# Side-chain swaps in a thioesterase minibinder

The target is a thioesterase from Actinomycetes.

Target sequence: MSPSSSWPRPKASRHWPSASPAVSPNPTTTDPPERKPALHPPHGATRYGQPSLTPLTHRPDATMRLYCLPPAGLGPSFYARWAALLPSTVELYAIQLPGREALNDQPSLTDPRQLTTALANEIANTDDDGLFAIFGHSLGSLLAYETARRLVRTHQRRPALLALSAMPAPHARSLSSELSLHLSGQRSMDDAMSMIRQFLPARVIQNPTALTLACTPLLADVVLALHHAHQDEPPLDIPFAVYGGASDPLVTAEDLRAWSDLTTLPLTPRLFPGGHMYTTEQAPALTDRLHKDLLAVARYATAP

Starting binder sequence: MSEEQKKILKKLIKFLKKNGSPKDKKKLDNILEQSPDLEEDFKDDEDVDVDEDEVLFFLYYFIII

Co-folded model of the target and the binder:
Amino acid sequence: MSPSSSWPRPKASRHWPSASPAVSPNPTTTDPPERKPALHPPHGATRYGQPSLTPLTHRPDATMRLYCLPPAGLGPSFYARWAALLPSTVELYAIQLPGREALNDQPSLTDPRQLTTALANEIANTDDDGLFAIFGHSLGSLLAYETARRLVRTHQRRPALLALSAMPAPHARSLSSELSLHLSGQRSMDDAMSMIRQFLPARVIQNPTALTLACTPLLADVVLALHHAHQDEPPLDIPFAVYGGASDPLVTAEDLRAWSDLTTLPLTPRLFPGGHMYTTEQAPALTDRLHKDLLAVARYATAP
Amino acid sequence: MSEEQKKILKKLIKFLKKNGSPKDKKKLDNILEQSPDLEEDFKDDEDVDVDEDEVLFFLYYFIII
Repeated sequence: MSPSSSWPRPKASRHWPSASPAVSPNPTTTDPPERKPALHPPHGATRYGQPSLTPLTHRPDATMRLYCLPPAGLGPSFYARWAALLPSTVELYAIQLPGREALNDQPSLTDPRQLTTALANEIANTDDDGLFAIFGHSLGSLLAYETARRLVRTHQRRPALLALSAMPAPHARSLSSELSLHLSGQRSMDDAMSMIRQFLPARVIQNPTALTLACTPLLADVVLALHHAHQDEPPLDIPFAVYGGASDPLVTAEDLRAWSDLTTLPLTPRLFPGGHMYTTEQAPALTDRLHKDLLAVARYATAP
Repeated sequence: MSEEQKKILKKLIKFLKKNGSPKDKKKLDNILEQSPDLEEDFKDDEDVDVDEDEVLFFLYYFIII
């Protein structure tokens, strides 16, 4: 018999003659203060040649803003399904880079310092002091990380979470060394075609004019990535959530673990079924996991 | 950027310019203007052949980015 396993009963406030009827004052207003969304440029951008924030939801009661950076060559439509998968407590924005989608008629930016400085300014210029997080996939993870560094360094604004998907940590593996592989059969063409078909329809791959249209913003973002040179700075005091595809032939679990060097907080990468573009098939599972990670950091930031 | 990376990008840009609309060509020129090292390497070089399989192989590596 384990007498030490018995719990003392909580001290009874139960002999209070009544729980006082709640004399809690009712709120004097019917609505919480509105969270102003980031700037909503019309189609055809309000700042020529600069990135913008595209709202994918309108959720006045949201307690967390989530800014999402798409992979190379893509834009806000990459995150379109996420609006229905994330709860009303999350206000969802996608980053719109010039040179694609609504800003297709504008020149692309290929200087990562200029681009992430502009993104940090856009995020910092919101008039909402509430919690926010940044998510990125592939190249979008690198840009999310660099944008977070600029927010901290120059704006004293810290995201509650930096969420990074399917990207090697920039200090540990050089993107330029990966792009030094050349065409003379160092990699299987069949493997390359399998990956590309997950990204582009066959009708686009087989039509050089259509391929050119699809690849022009992708080329701009490759040049952007090649201009990136990682600068050593102290780790960020920001929680990182790191995600990836379990079968991603491009980004290993070790590549994902290396992000732990860039934050002062512990992280364990979470893997999902699929490859580099696991985000398409696993969007419900990924957004569910991301929401749990957002809740965890929100509780930390608001706990007494 | 290594010389090998510049050579590979030169092939890709030449392919895209050859097959692009006038609007695509203008966008490609804007990219080159922002990257002087690439622009110098991509002045008319008639000996550079464009192989469609090489372009597709480069797209494979773009996914990691």

All structures and binding effects here are computed predictions, not experimental findings.

## Step 1: F57L and L59F

Q: In binder helix 4, F57 rests against target R187 and M189, and L59 against target I196, C215 and L218. Is binding weaker or stronger with F57L and L59F?

A: Neither, by prediction, so the starting design remains the incumbent, the best so far. L57 keeps only M189, while F59 adds target L200, L211 and A214. Helix 1 loses contacts, so gains and losses may cancel.

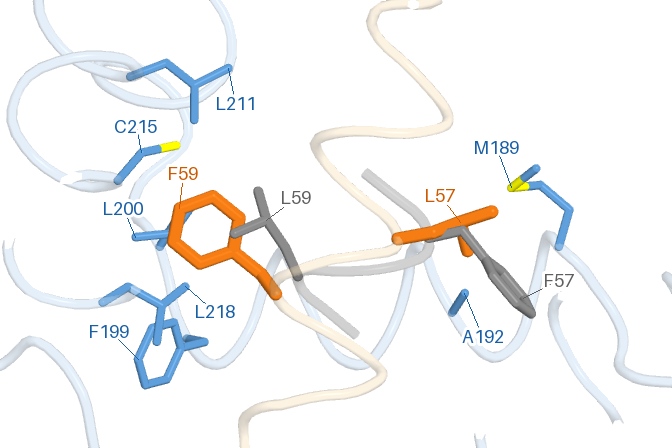
L59F and L57 from F57L near target M189, L211 and C215, with old side chains gray, new ones orange and target residues blue. These views use one predicted model apiece and draw its polar contacts as dashes; a bond that most other predictions lack is treated as absent in the text.

## Step 2: D24L and V55D

Q: Binder D24 in helix 2 touches target T212 and L213, and V55 in helix 4 grazes target L211. Would you keep or drop a variant with D24L and V55D?

A: Drop it; predicted binding suffers badly. The binder cannot be placed reliably, so its contacts are unknown. A charge beside hydrophobic L211 could be costly, but either swap may be responsible.

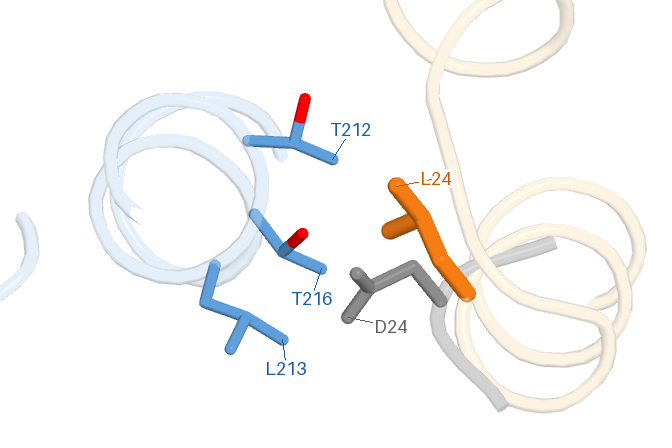
D24L near target T212, L213 and T216.

## Step 3: Q34K and F58L

Q: Binder Q34 in helix 2 hydrogen-bonds to target S108 and T110, and F58 in helix 4 leans on target L183. Do Q34K and F58L make a worse binder than the incumbent?

A: Yes, it is predicted to be worse. K34 loses those hydrogen bonds, and L58 finds no lasting partner. Both losses plausibly matter, despite new hydrogen bonds from binder Y61 and I64.

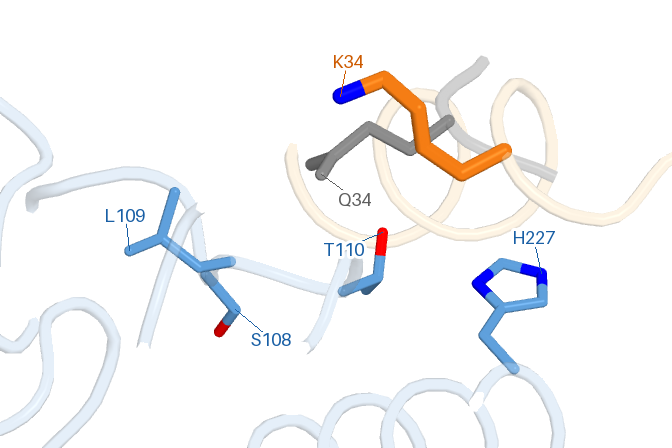
Q34K near target S108, T110 and H227.

## Step 4: L16Y and S35A

Q: Binder L16 in helix 1 contacts target T212 and L219, while loop residue S35 skims target T110, V223 and H227. Suppose L16Y and S35A are introduced. What happens to binding?

A: It is expected to weaken. Y16 adds hydrogen bonds to the target backbone at C215 and T216, and A35 stays peripheral. Binder Q5, I13 and I65 lose contacts, suggesting that the bulky ring shifts the fit.

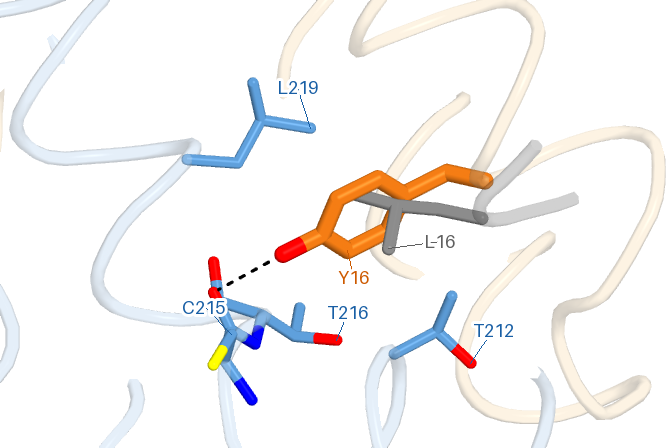
L16Y near target T212, C215, T216 and L219.

## Step 5: Y60W and Y61R

Q: In binder helix 4, Y60 lies against target A192, M195 and I196, and Y61 against target R187. Do Y60W and Y61R render the binder less effective?

A: No; it is modelled as equally effective, and the incumbent stays. W60 also reaches target H182 and R187, while R61 moves to target L183. The larger ring appears to fit, with no net benefit from the pair.

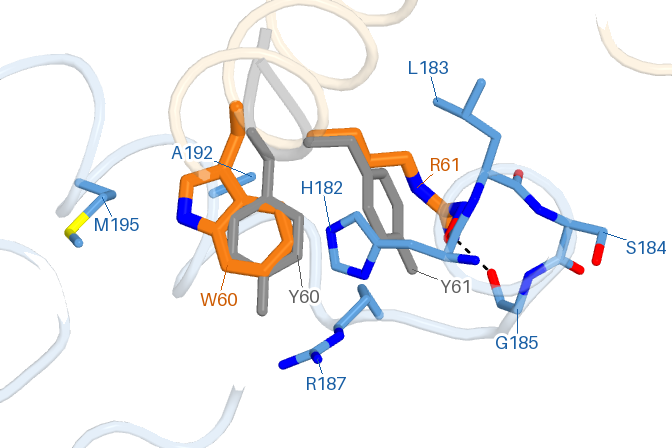
Y60W and Y61R near target H182, L183, R187 and M195.

## Step 6: S35A and I64M

Q: Binder S35 sits loosely by target V223, while I64 in helix 4 touches target L250 and hydrogen-bonds through its backbone to target S138. Weaker or stronger with S35A and I64M?

A: Neither, in the prediction, so neither swap is kept. A35 settles against V223, and M64 keeps L250 while trading S138 for target H276. Alanine's apparent harmlessness here points toward L16Y as the problem in step 4.

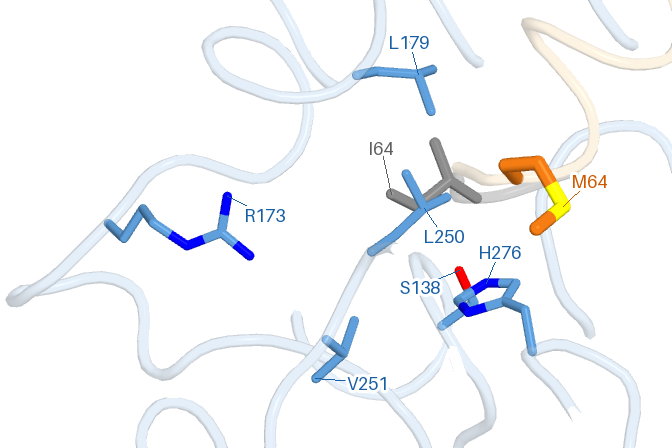
I64M near target S138, L250 and H276.

## Step 7: L59I and I64L

Q: Binder L59 meets target I196, C215 and L218, and I64 meets target S138 and L250. Would you keep or drop L59I with I64L?

A: Either way; predicted binding hardly shifts, and the incumbent stands. I59 touches only target L211 and C215, while L64 adds target M195 and H276. Both sites seem to accept a reshaped hydrophobic side chain.

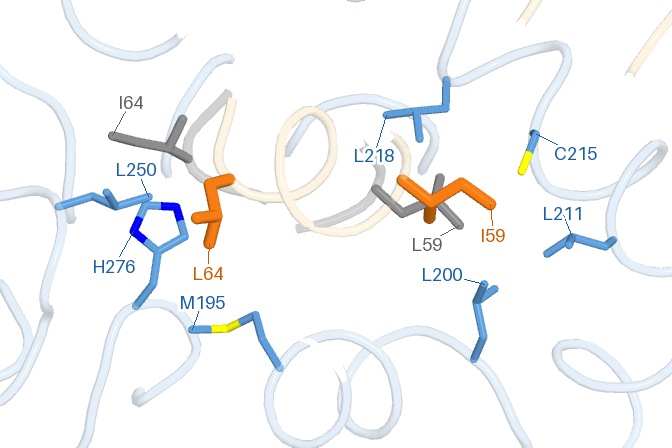
I64L and L59I near target M195, C215, L250 and H276.

## Step 8: K27W and D53L

Q: Binder K27 in helix 2 hydrogen-bonds to target N104 and lies along T216, while D53 in helix 4 brushes target M189. Is the variant with K27W and D53L worse than the incumbent?

A: Yes, far worse by prediction, with no dependable binding arrangement. Tryptophan probably cannot reproduce lysine's flexible polar reach, though D53L may also contribute.

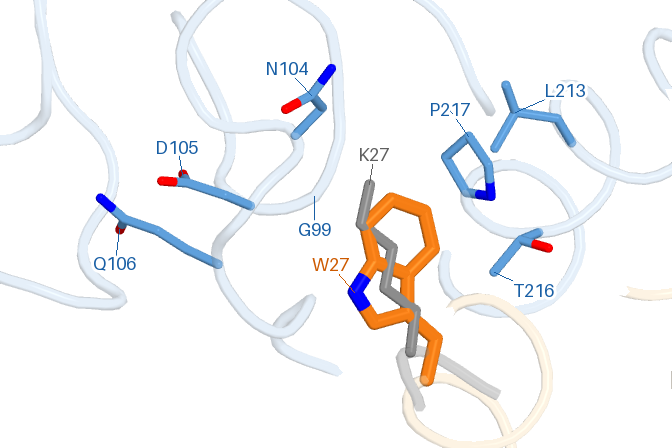
K27W near target N104, D105 and T216.

## Step 9: K23E and I64Q

Q: Binder K23 in helix 2 forms a salt bridge with target D105, and I64 contacts target S138 and L250. What happens to binding if K23E and I64Q go in?

A: It is predicted to improve, making this the incumbent. E23 has no stable partner, while Q64 keeps L250 and moves its backbone hydrogen bond to target H276. That bond also appears in variants that gain nothing, so the contacts do not explain the improvement.

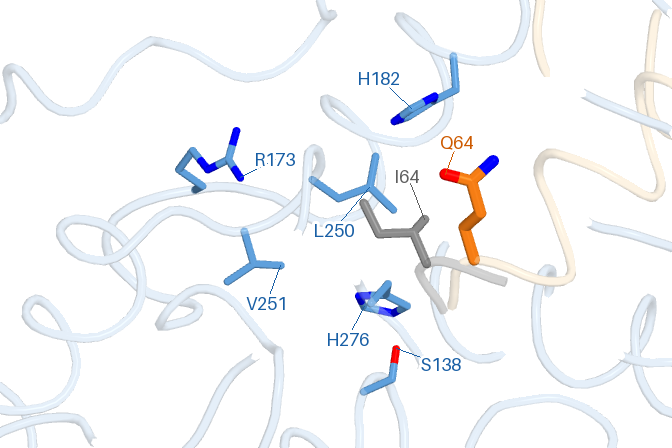
I64Q near target S138, L250 and H276.

## Step 10: I13R and F62N

Q: Binder I13 in helix 1 touches target L219, and F62 in helix 4 nestles against target L218, L219 and V222. Do I13R and F62N make the binder less effective?

A: Yes, much less in the prediction, and no trustworthy complex emerges. Both swaps put polar groups against a hydrophobic patch, where shedding water would likely go unrewarded.

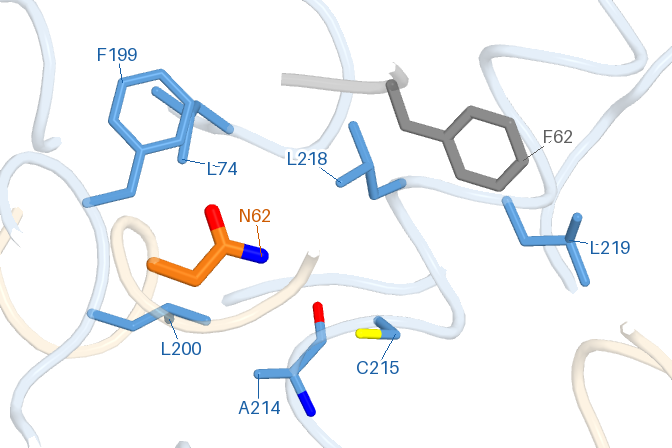
F62N, with the variant overlaid on the earlier design's pose, near target C215, L218 and L219.

## Step 11: D53V and Y61N

Q: In the incumbent's helix 4, D53 touches target M189, while Y61 covers target H182 and L183 and hydrogen-bonds to the H182 backbone. Weaker or stronger with D53V and Y61N?

A: Weaker, as computed. V53 keeps M189 and N61 still engages H182, but L183 is released. Losing that cover may matter, since R61 reaches L183 in step 5 without penalty, though D53V could share the blame.

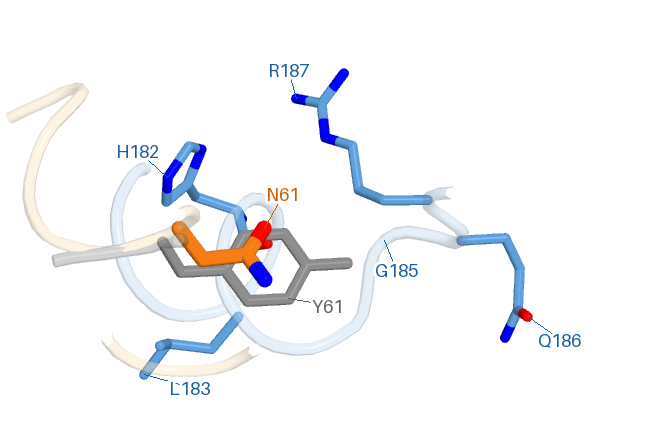
Y61N near target H182, L183 and R187.

## Step 12: Y60F and Q64Y

Q: Binder Y60 hydrogen-bonds to target R187 and touches A192, M195 and I196, while binder Q64 meets target L250 and H276. Keep or drop Y60F with Q64Y?

A: Either way; expected binding is about level, so the incumbent stays. F60 loses the hydrogen bond and I196, while Y64 adds target M195 and P249. These changes may offset each other.

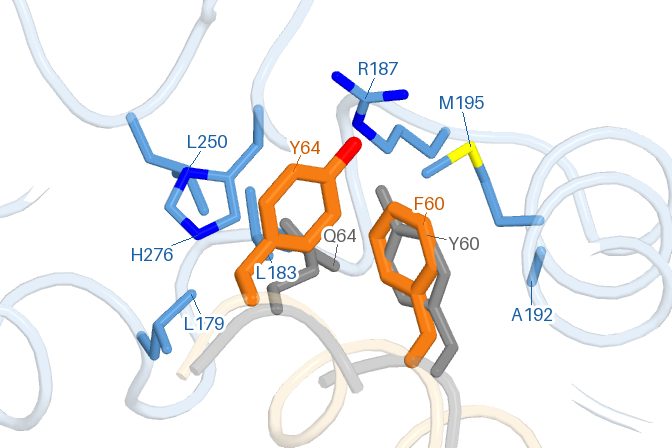
Q64Y and Y60F near target R187, M195, L250 and H276.

## Step 13: L12F and N30Y

Q: Binder L12 in helix 1 only just reaches target L219, and N30 in helix 2 rests on target P107. Do L12F and N30Y leave binding worse than the incumbent's?

A: No, it is predicted to be better, and both swaps carry forward. F12 presses against target C215 and L219, and Y30 stays on P107. Fuller hydrophobic packing and a ring against proline could each help.

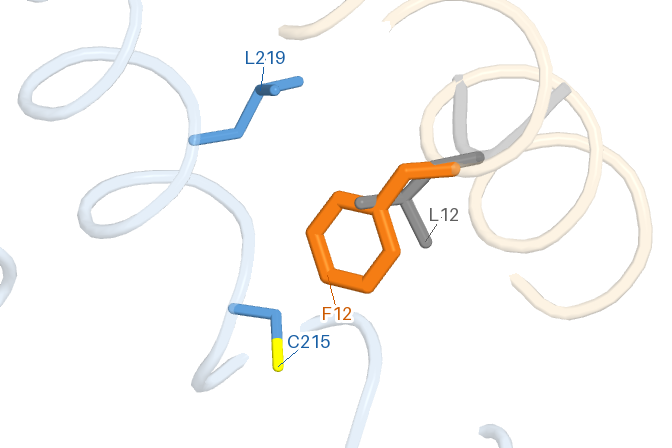
L12F near target C215 and L219.

## Step 14: I31D and S35Y

Q: Binder I31 in helix 2 sits against target A220, and loop residue S35 lightly touches target T110, V223 and H227. Suppose I31D and S35Y are made. How does binding respond?

A: It is expected to weaken sharply. D31 leaves A220 to hydrogen-bond with the backbone of target S108, while Y35 rests on V223 and H227. Replacing a hydrophobic contact with a charge is a likely cost, although the tyrosine is not tested alone.

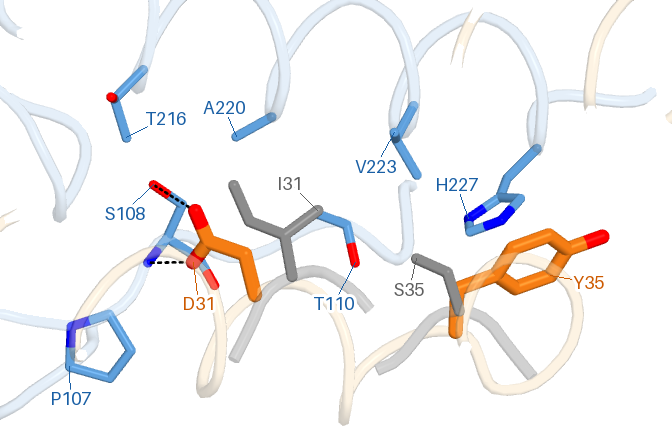
I31D and S35Y near target S108, A220, V223 and H227.

## Step 15: L16S and D24T

Q: Binder L16 in helix 1 touches target T212 and C215, and D24 in helix 2 also meets T212. Do L16S and D24T render the binder less effective?

A: No, more effective by prediction, and this becomes the incumbent. S16 keeps T212, T24 touches both T212 and target L213, and binder E23 and K27 now reach L213 too. Small, uncharged side chains may let the helices settle closer, consistent with the setbacks involving the larger Y16 and L24.

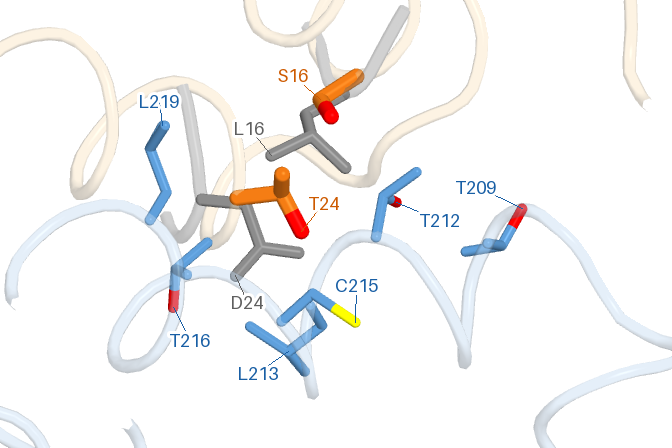
D24T and L16S near target T212, L213 and C215.

## The design with L12F, L16S, K23E, D24T, N30Y and I64Q

The best design combines steps 9, 13 and 15 and is predicted to bind far better than the start.

Final binder sequence: MSEEQKKILKKFIKFSKKNGSPETKKKLDYILEQSPDLEEDFKDDEDVDVDEDEVLFFLYYFIQI

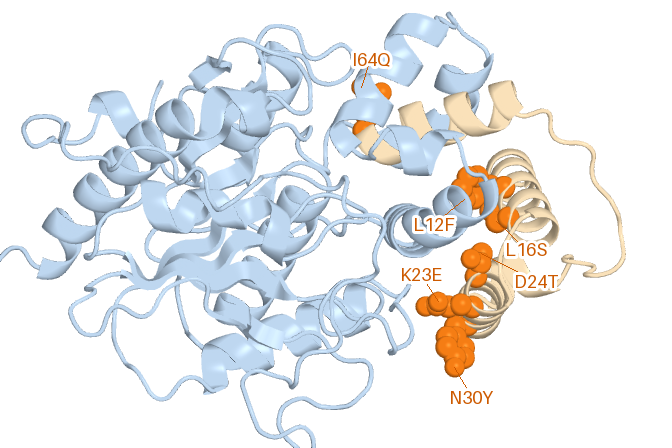
The whole final complex, with the target pale blue, the binder pale orange and side chains that differ from the start as orange spheres.

## What this target wants

The predictions favor hydrophobic cover for the target's helical surface from L211 to V222, supplied by binder F12, I13, I31, L59 and F62. They also favor large side chains at binder positions 58 and 61 against target L183. Position 60 accepts each aromatic tried, and position 64 is permissive.

Near target T212 and L213, the favored binder residues are small and neutral, as S16 and T24 are. Along the target loop from N104 to T110, the best design keeps hydrogen bonds from K27 and Q34 and adds a ring at position 30. The salt bridge from binder K23 appears dispensable.

Because swaps come in pairs, single-position lessons remain inferences. Still, the predictions argue against charged or polar residues at binder positions 13, 31, 55 and 62, and against extra bulk at 16, 24 and 27.